The starting design is a nanobody, a single antibody domain of 114 residues. Its target is a Type II toxin-antitoxin system RelE/ParE family toxin from Pseudomonadota, and the sequence shown may be one domain of it. Every structure and every binding effect described here is inferred by computation; none has been observed in an experiment. Residues are numbered sequentially along each chain.

Target sequence: MIKIIQSGLFSRSIRRLHPNEKEKLDTAVRELIGNPELGDSKIGDLSGVRIYKFKFNADKMLLAYLFDLQTNSLTLLSYGSHENFYRDLKKSL

Starting binder sequence: QVQLVESGGGLVQAEGSLRLSCLVSGDTSSFYEIGWYRQAPGKQREFVARILLFGSTEYADSVRGRFTISKDNSKKTLYLQMGSLQPEDTAVYYCRLESSDDYWGQGTQVTVSS

A model of the two together, with the target as the first chain:
């Protein structure tokens, strides 16, 4: 079974979400558990990071994560919808 | 590692109510589902209710509207509030925590008499 790890940035990014957004996030994470390679691979400063994109209401949401095949672990790094998403993610790494 | 200890089972009359508890001990930092399953005599173990990683709840159709799953993180306890119980709800009820490993409790017997 896959191991789920939450980073500090991720935990802060979801703490105040409304229940209906958390439900959408639960669905998204379940999809990643079933297929960890769904997210787009990043290069450069974010090498190794994947971004899974999905809609919530009218917004496009971004879920950044790592998948480590050797440990079979999925590390949730950040969640958000804004351009600063990548800046904050890079600073957390 | 993780231990799950169920309690609250017993004998109850039809239309009665019962509250099951599951005490969770050990490292749960990596889990992503926790819930209840049941097994009636001569039947396969079946899903009852679960809480997903961020709080979504799911119920088997046979219990929807009658059972309520909840958790208290400060007490590390999962609950199943069972209402409008029927003889068909008679089973051993198991707590399950799903993480990188799969953990089950010992089970607690629920018997609903008519």
């Amino acid at each position: 079974m896959i191991k789920i790890i939450q980073s500090g940035l991720f935990s802060r990014s979801i703490r105040r979400l409304h229940p209906n957004e958390k439900e959408k996030l639960d669905t998204a994470v379940r999809e990643l558990i079933g297929n960890p390679e769904l997210g787009d691979s990043k290069i450069g400063d974010l090498s190794g990071v994947r971004i899974y994109k999905f809609k919530f209401n009218a917004d496009k949401m971004l879920l950044a994560y790592l998948f480590d095949l050797q440990t079979n672990s999925l590390t949730l790094l950040s969640y958000g919808s804004h351009e600063n998403f990548y800046r904050d993610l890079k600073k957390s790494l | 590692q993780v231990q799950l200890v169920e309690s609250g089972g017993g004998l109850v009359q039809a239309e009665g109510s019962l509250r099951l508890s599951c005490l969770v001990s050990g490292d749960t930092s990596s889990f992503y589902e926790i819930g209840w399953y049941r097994q009636a005599p001569g039947k396969q173990r079946e899903f009852v209710a679960r809480i997903l990683l961020f709080g979504s709840t799911e119920y088997a159709d046979s219990v929807r509207g009658r059972f309520t799953i909840s958790k208290d993180n400060s007490k590390k306890t999962l609950y199943l509030q069972m209402g409008s119980l029927q003889p068909e709800d008679t089973a051993v009820y198991y707590c399950r925590l799903e993480s990188s490993d799969d953990y089950w409790g010992q089970g607690t017997q629920v018997t609903v008499s008519s």

Three binder loops, CDR1, CDR2 and CDR3, face the target. CDR2 does most of the work. Its F54 sits among the target's F10, I14, L25, D26 and V29, a mostly greasy patch on the helices. Around it, the backbones of L53, F54, G55 and S56 all hydrogen-bond to the target's D26, and the S56 side chain adds another hydrogen bond to D26. L52 packs against D26 and R30.

The target's R30 is a busy spot: the binder's E33 and E58 each form a salt bridge with it, while R50 brings a like charge close by. At the edge, CDR1 places Y32 on the target's I2, I4 and I33, and S30 on K3. CDR3 rests E98 on M1 and S100 on K3.

Each candidate below changes one or two binder residues in the running best, which at first is this starting design. Try to guess each answer before reading it.

## Candidate 1: L53F

Would you be able to tell me whether L53F damages the interface between this binder and the target? Yes, binding likely suffers, so the starting design remains the running best. L53 is in CDR2, where its backbone hydrogen-bonds to the target's D26. F53 has a backbone too, but the model can't place the new residue with confidence. One plausible reason is size: the bulkier ring may disturb a stretch of loop held close to D26.

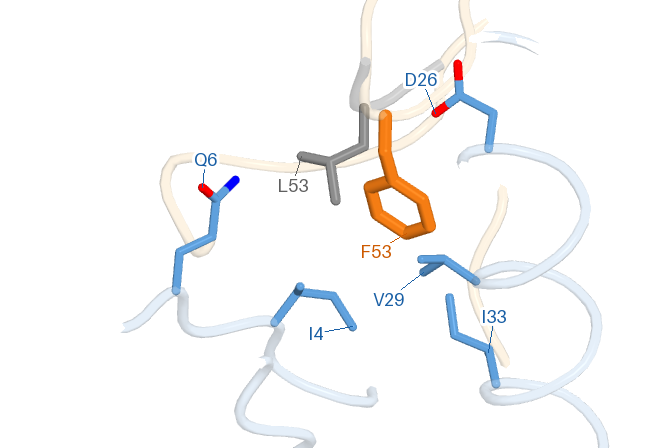
Close-up of L53F, with the old side chain in gray, the new one in orange and target residues including I4, D26 and V29 in blue. The close-ups each come from a single predicted structure, whose polar contacts are dashed; the text goes by what most predictions agree on, which may be fewer bonds.

## Candidate 2: S56H and S100V

I am working through a panel of designs and would really appreciate your view: do S56H and S100V together make the binder stick better to the target? No, they are predicted to make binding much worse, and neither is kept. S56, in CDR2, meets the target's D26 through both its backbone and its side chain. S100, in CDR3, packs on K3. Neither replacement gets a reliable position. The larger histidine may not fit where the small serine did, but the two changes came together, so the blame can't be divided.

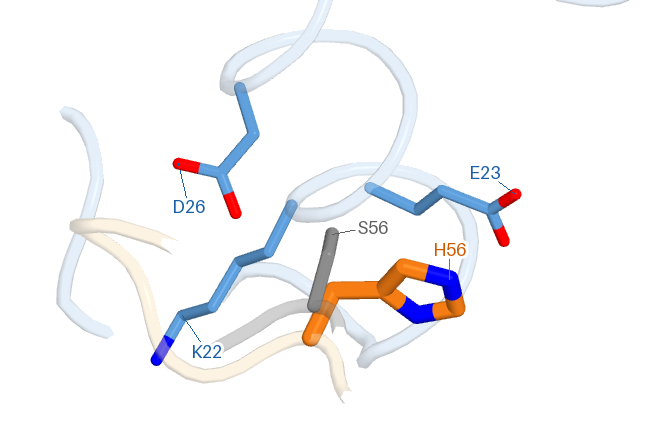
Close-up of S56H beside the target's K22, E23 and D26.

## Candidate 3: S56K and E98F

Is binding impaired by S56K and E98F? Yes, severely impaired, according to the prediction, and the running best is unchanged. S56 again gives up its place against the target's D26, and E98, in CDR3, gives up its packing on M1. The model is unsure where either new side chain goes. Charge alone would suggest that a lysine suits D26, so the contacts don't explain the result, and the pair leaves open which change costs more.

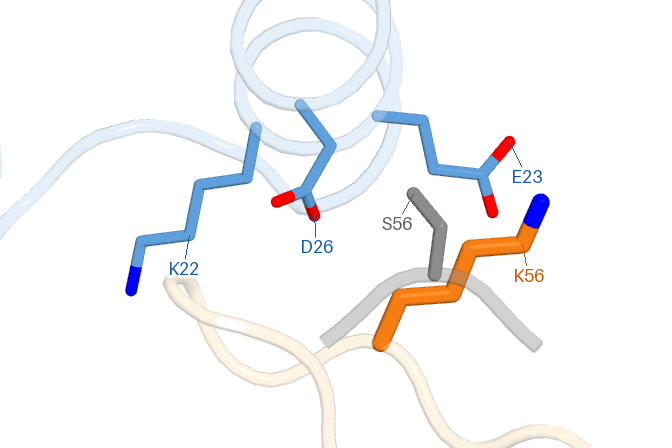
Close-up of S56K beside the target's K22, E23 and D26.

## Candidate 4: F54W

Is the F54W variant worse at binding than the running best? Yes, it is predicted to be worse, and F54 stays. This CDR2 phenylalanine is the centre of the greasy contact, touching the target's F10, I14, L25, D26 and V29. Tryptophan is also aromatic and greasy, yet the model finds no dependable placement for it. The likely problem is its size, in a space that phenylalanine already fills.

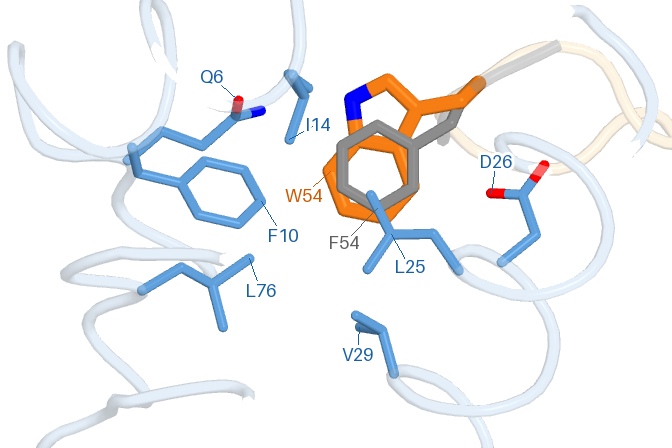
Close-up of F54W among target residues including F10, I14, L25, D26 and V29.

## Candidate 5: F54S and S56K

Would you be able to tell me whether F54S and S56K damage the interface? Yes, binding likely suffers badly, and both changes are dropped. F54 loses its ring, and with it the means to cover the target's F10, I14, L25 and V29. S56 loses the small side chain that hydrogen-bonds to D26. Neither new residue is confidently placed. A small polar serine is a poor match for a greasy patch, which probably contributes, though this pair can't show how much.

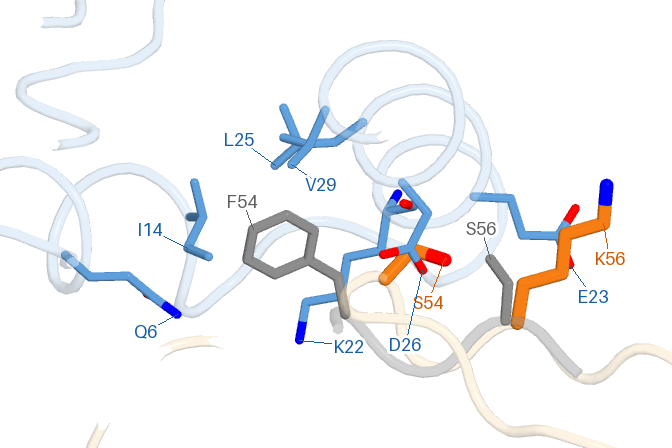
Close-up of F54S and S56K, laid onto the earlier design's pose, near target residues including I14, L25, D26 and V29.

## Candidate 6: S29A and S100H

I would appreciate your view on this one too: do S29A and S100H make the binder stick better? No, binding is predicted to stay roughly where it was, so the running best is kept as it is. S29, in CDR1, only grazes the target's I4, and A29 makes no lasting contact. In CDR3, H100 keeps the packing on K3 that S100 had, and its side chain gains a hydrogen bond to the backbone of M1. That extra bond seems to bring little net benefit, at least alongside S29A.

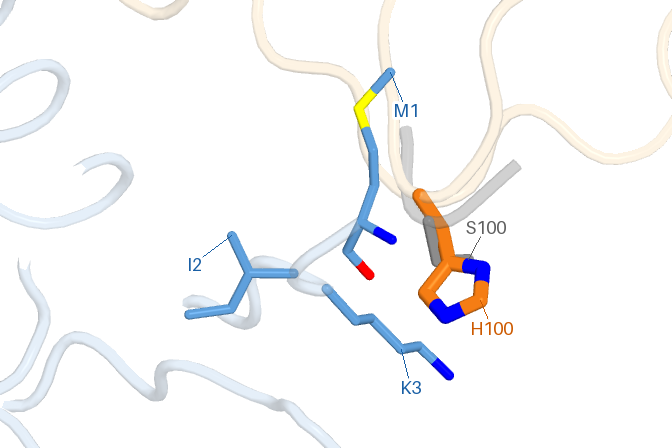
Close-up of S100H beside the target's M1, I2 and K3.

## Candidate 7: E33K

Is binding impaired by E33K? Yes, it is predicted to be impaired, and E33 stays. E33 is in CDR1, where its negative charge forms a salt bridge with the target's R30. Lysine reverses that charge. The model has no firm position for K33, but a second positive group near R30, where the binder's R50 already sits, would be expected to repel.

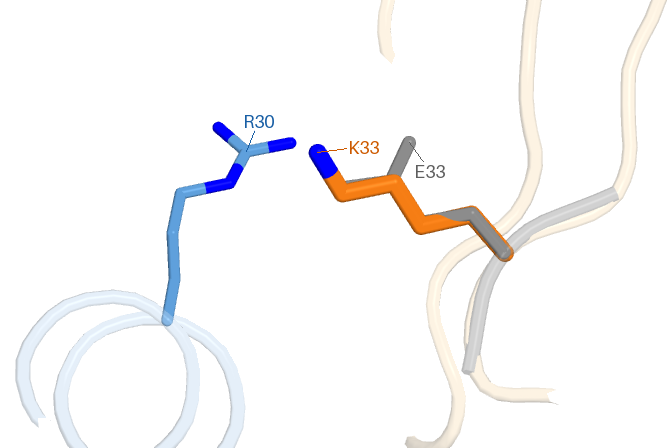
Close-up of E33K, laid onto the earlier design's pose, facing the target's R30.

## Candidate 8: S30E

Is the S30E variant worse at binding than the running best? Yes, the prediction puts it behind, and S30 is retained. S30 sits in CDR1 and packs on the target's K3. On paper, a glutamate facing a lysine looks attractive. The model, however, can't settle where E30 goes, and the contacts don't explain the loss. Opposite charges nearby are no guarantee of a useful pairing.

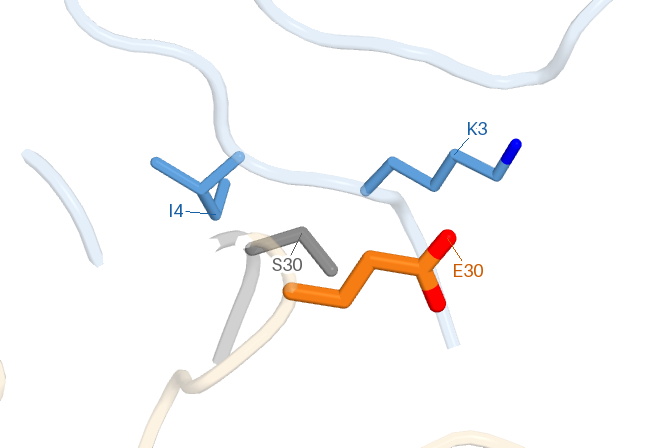
Close-up of S30E near the target's K3 and I4.

## Candidate 9: Y32L and E33D

Would you be able to tell me whether Y32L and E33D damage the interface? Yes, binding likely suffers heavily, and neither is carried forward. Y32, in CDR1, packs on the target's I2, I4 and I33, while its neighbour E33 pairs with R30. Leucine stays greasy but lacks the aromatic ring; aspartate keeps the charge on a shorter side chain. Neither is placed with confidence. Less coverage and a shorter reach may both matter, but the pair doesn't separate them.

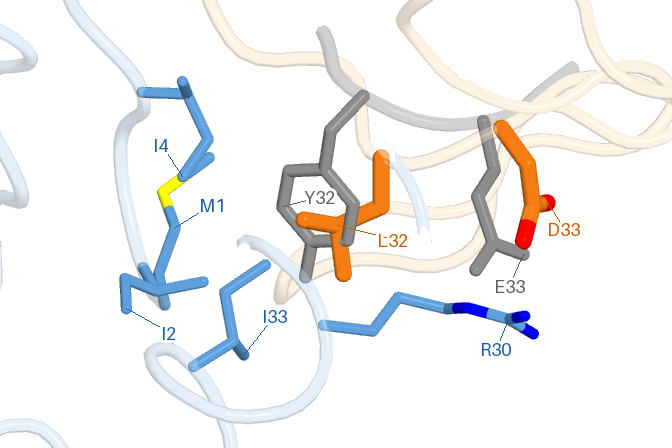
Close-up of Y32L and E33D near target residues including I2, I4, R30 and I33.

## Candidate 10: L52T and E98L

Do L52T and E98L, taken together, make the binder stick better? No, they are predicted to make binding worse, and the running best still has L52 and E98. L52, in CDR2, packs on the target's D26 and R30, and E98, in CDR3, packs on M1. The model commits to no position for T52 or L98. Threonine is smaller and more polar than leucine, so it may cover less of the target, but this candidate alone can't say which change is responsible.

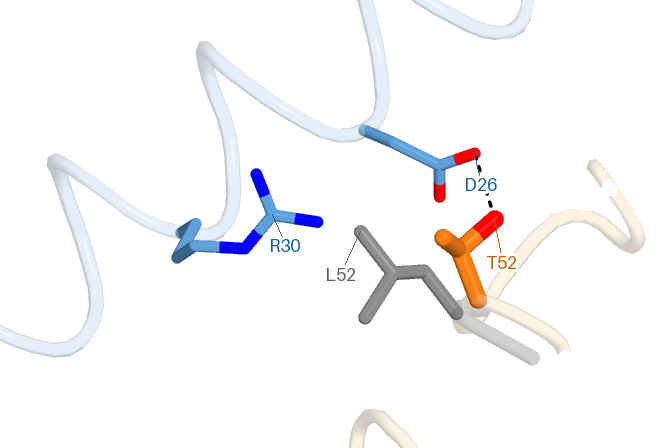
Close-up of L52T beside the target's D26 and R30.

## Candidate 11: E98L

Is binding impaired by E98L? Not at all; it is predicted to be enhanced, and L98 enters the running best. Both the old glutamate and the new leucine pack on the target's M1. A likely reason for the gain is that a greasy side chain suits methionine better than a charged one.

Other contacts shift too. The Y32 side chain now hydrogen-bonds to the backbone of I2, and S56 also packs on E23. In exchange, S30 no longer packs on K3, and E33 loses its salt bridge with R30. The result also sheds light on the previous candidate: since E98L helps alone, L52T was probably the harmful half.

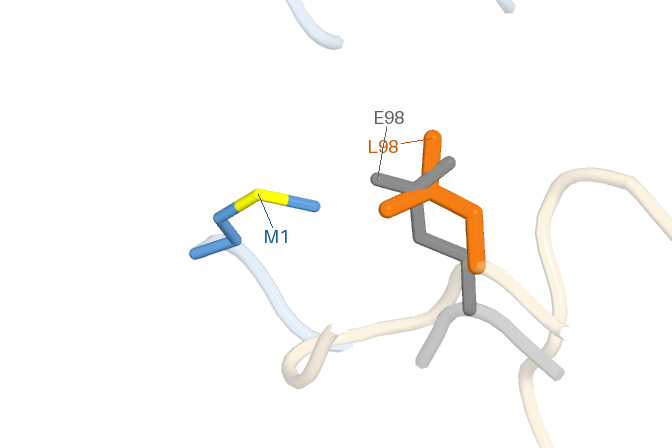
Close-up of E98L against the target's M1.

## Candidate 12: Y32N and L98Y

Is the variant with Y32N and L98Y worse at binding than the running best? Yes, it is predicted to be far worse, and Y32 and L98 both stay. In the running best, Y32 packs on the target's M1, I2, I4 and I33 and hydrogen-bonds to the backbone of I2. N32 loses all of that and only brushes Q6. Y98, by contrast, still packs on M1. The lost aromatic coverage at position 32 is the likelier cause, though the two changes weren't tried apart.

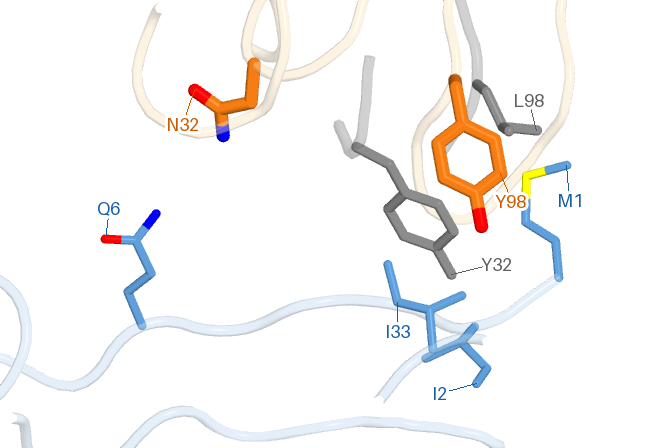
Close-up of Y32N and L98Y, with the old binder laid onto the new pose, near the target's M1, I2, Q6 and I33.

## Candidate 13: F54S

Would you be able to tell me whether F54S damages the interface? Yes, binding likely suffers badly, and F54 is kept. Here the serine is tested without a partner, so the predicted loss belongs to this change alone. S54 has no trustworthy position in the model. A small polar side chain can't fill the space that the ring occupies among the target's F10, I14, L25 and V29, which is probably the reason.

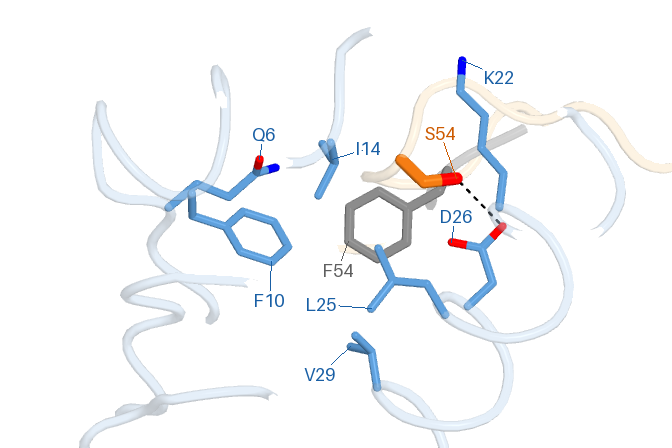
Close-up of F54S near target residues including F10, I14, L25, D26 and V29.

## Candidate 14: R50Y and F54I

Your view once more: do R50Y and F54I make the binder stick better? No, the prediction is that they make it much worse, and both are set aside. R50Y removes a positive charge from beside the target's R30, which might sound helpful. F54I keeps a greasy side chain but gives up the aromatic ring. Neither residue is confidently placed. Isoleucine may fill the patch less fully than phenylalanine, but the effect of R50Y remains unknown.

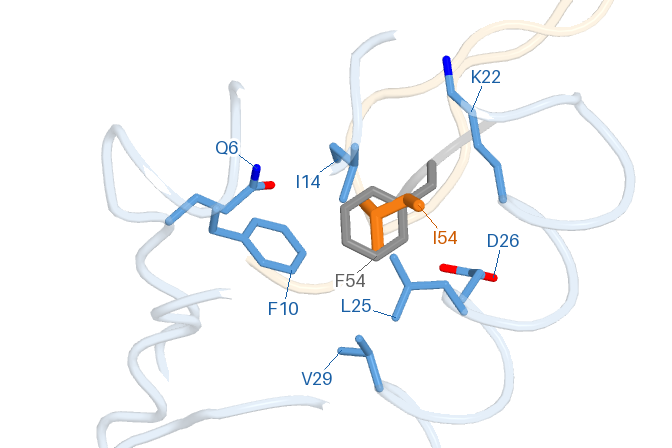
Close-up of F54I near target residues including F10, I14, L25, D26 and V29.

## Candidate 15: F54L and S99F

Is binding impaired by F54L and S99F? Yes, strongly impaired by the model's reckoning, so the running best stands. Leucine is another greasy but ringless stand-in for F54, facing the same target patch. S99, in CDR3, only skims the target's M1 and I2, and F99 puts a large ring there. Both new positions are uncertain. The smaller side chain at 54 and the bulk at 99 are each plausible causes.

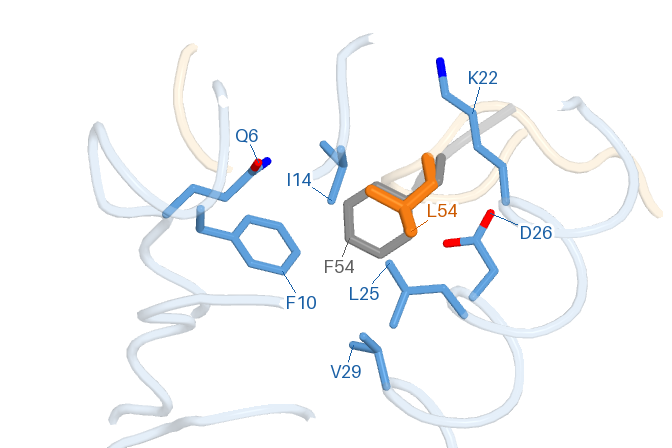
Close-up of F54L near target residues including F10, I14, L25, D26 and V29.

## Candidate 16: L52P

Is the L52P variant worse at binding than the running best? Yes, predicted to be far worse, and L52 remains. L52 packs on the target's D26 and R30 from within CDR2. The model can't say with confidence where P52 lies. Proline is smaller than leucine and stiffens the backbone, which may upset a loop whose neighbouring residues hold D26 through their own backbones.

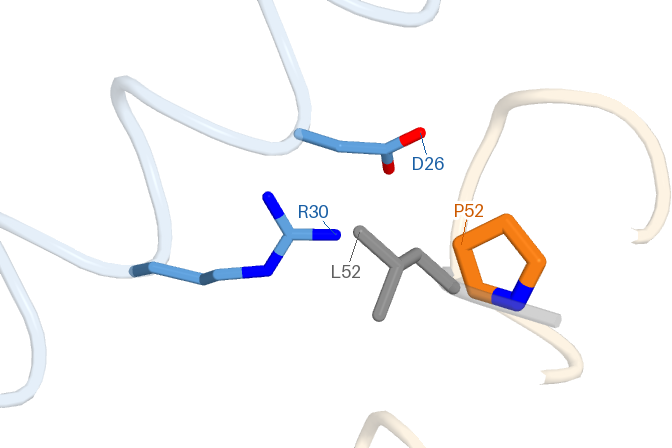
Close-up of L52P beside the target's D26 and R30.

## Candidate 17: E58T

Would you be able to tell me whether E58T damages the interface? Yes, binding likely suffers, and E58 is kept. At the far end of CDR2, E58 forms a salt bridge with the target's R30. T58 has no charge to offer and makes no lasting contact. The loss of that pairing is the likely reason, particularly as E33 no longer bridges to R30 in the running best.

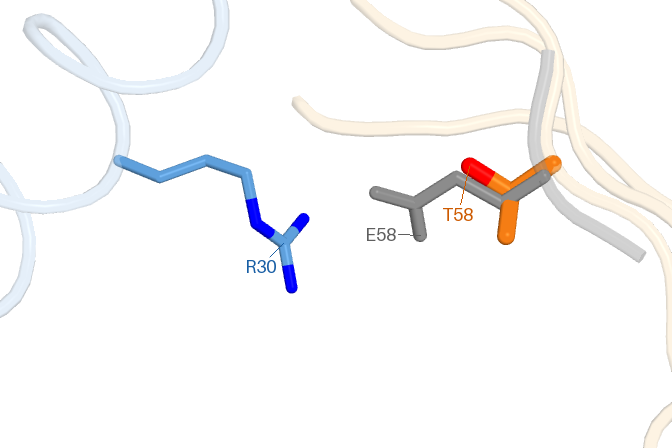
Close-up of E58T facing the target's R30.

## Candidate 18: F54M and S100N

Do F54M and S100N make the binder stick better to the target? No, they are expected to make binding much worse, and neither is adopted. Methionine is greasy and flexible, but it has no ring to set among the target's F10, I14, L25 and V29. In CDR3, S100 packs on K3 and shares a backbone-to-backbone hydrogen bond with M1. Neither M54 nor N100 is reliably placed. The missing ring may well matter, but N100 could contribute too.

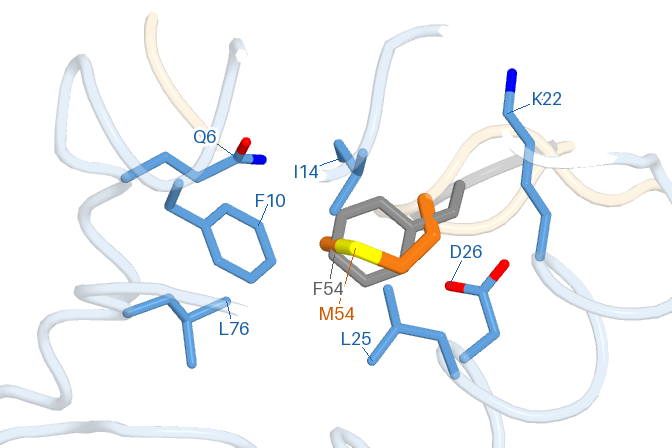
Close-up of F54M near target residues including F10, I14, L25 and D26.

## Candidate 19: F31T and S100E

Is binding impaired by F31T and S100E? No, it is predicted to improve, and both changes join the running best. In CDR1, neither F31 nor T31 touches the target steadily. In CDR3, E100 still packs on K3 and adds a salt bridge to it, a natural match of opposite charges and the likelier source of the gain. D102 now packs on M1 as well. The costs are the backbone hydrogen bond between position 100 and M1, and the one from the Y32 side chain to I2. Since the changes came as a pair, a part for F31T can't be excluded.

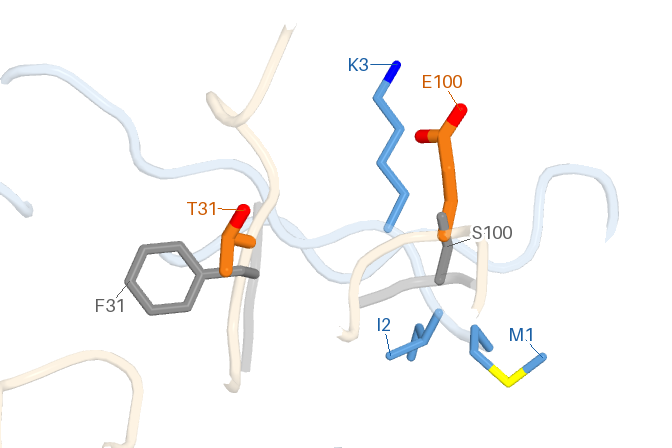
Close-up of S100E and F31T near the target's M1, I2 and K3.

## The design that results

The overall best is the starting design with three changes: E98L, F31T and S100E. It is predicted to bind far better than the start, and the model is moderately confident of its interface.

Final binder sequence: QVQLVESGGGLVQAEGSLRLSCLVSGDTSSTYEIGWYRQAPGKQREFVARILLFGSTEYADSVRGRFTISKDNSKKTLYLQMGSLQPEDTAVYYCRLLSEDDYWGQGTQVTVSS

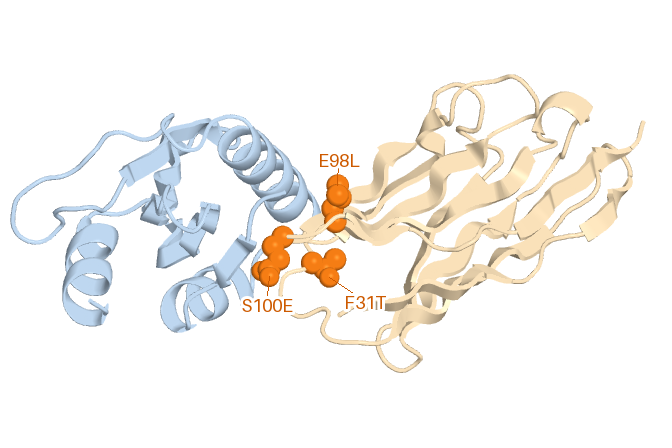
The whole final complex, with the target in pale blue, the binder in pale orange and the side chains that differ from the start as orange spheres.

## What this target wants from a binder

The predictions favor a phenylalanine at position 54, set into the greasy patch formed by the target's F10, I14, L25 and V29. Tryptophan and serine both lose ground there on their own. Isoleucine, leucine and methionine also do badly, though always with a second change alongside.

Around that ring, they favor leaving alone the CDR2 stretch that grips D26. L53 does better than phenylalanine, and a small serine at 56 looks safest, although its replacements were only tried in pairs. Position 52 seems to want a greasy leucine rather than threonine or proline.

For the target's R30, a negative charge at 58 is favored. At 33, lysine is best avoided, but the need for glutamate is less certain, because its salt bridge is absent from the final model.

At the edge, an aromatic tyrosine at 32 appears valuable against I2, I4 and I33, with the caution that both of its replacements came in pairs. Leucine at 98 suits M1, and this is the clearest single gain. Glutamate at 100 probably suits K3, yet glutamate at 30, also near K3 in the starting design, is predicted to hurt. Matching charge is therefore not enough; the position it comes from matters too.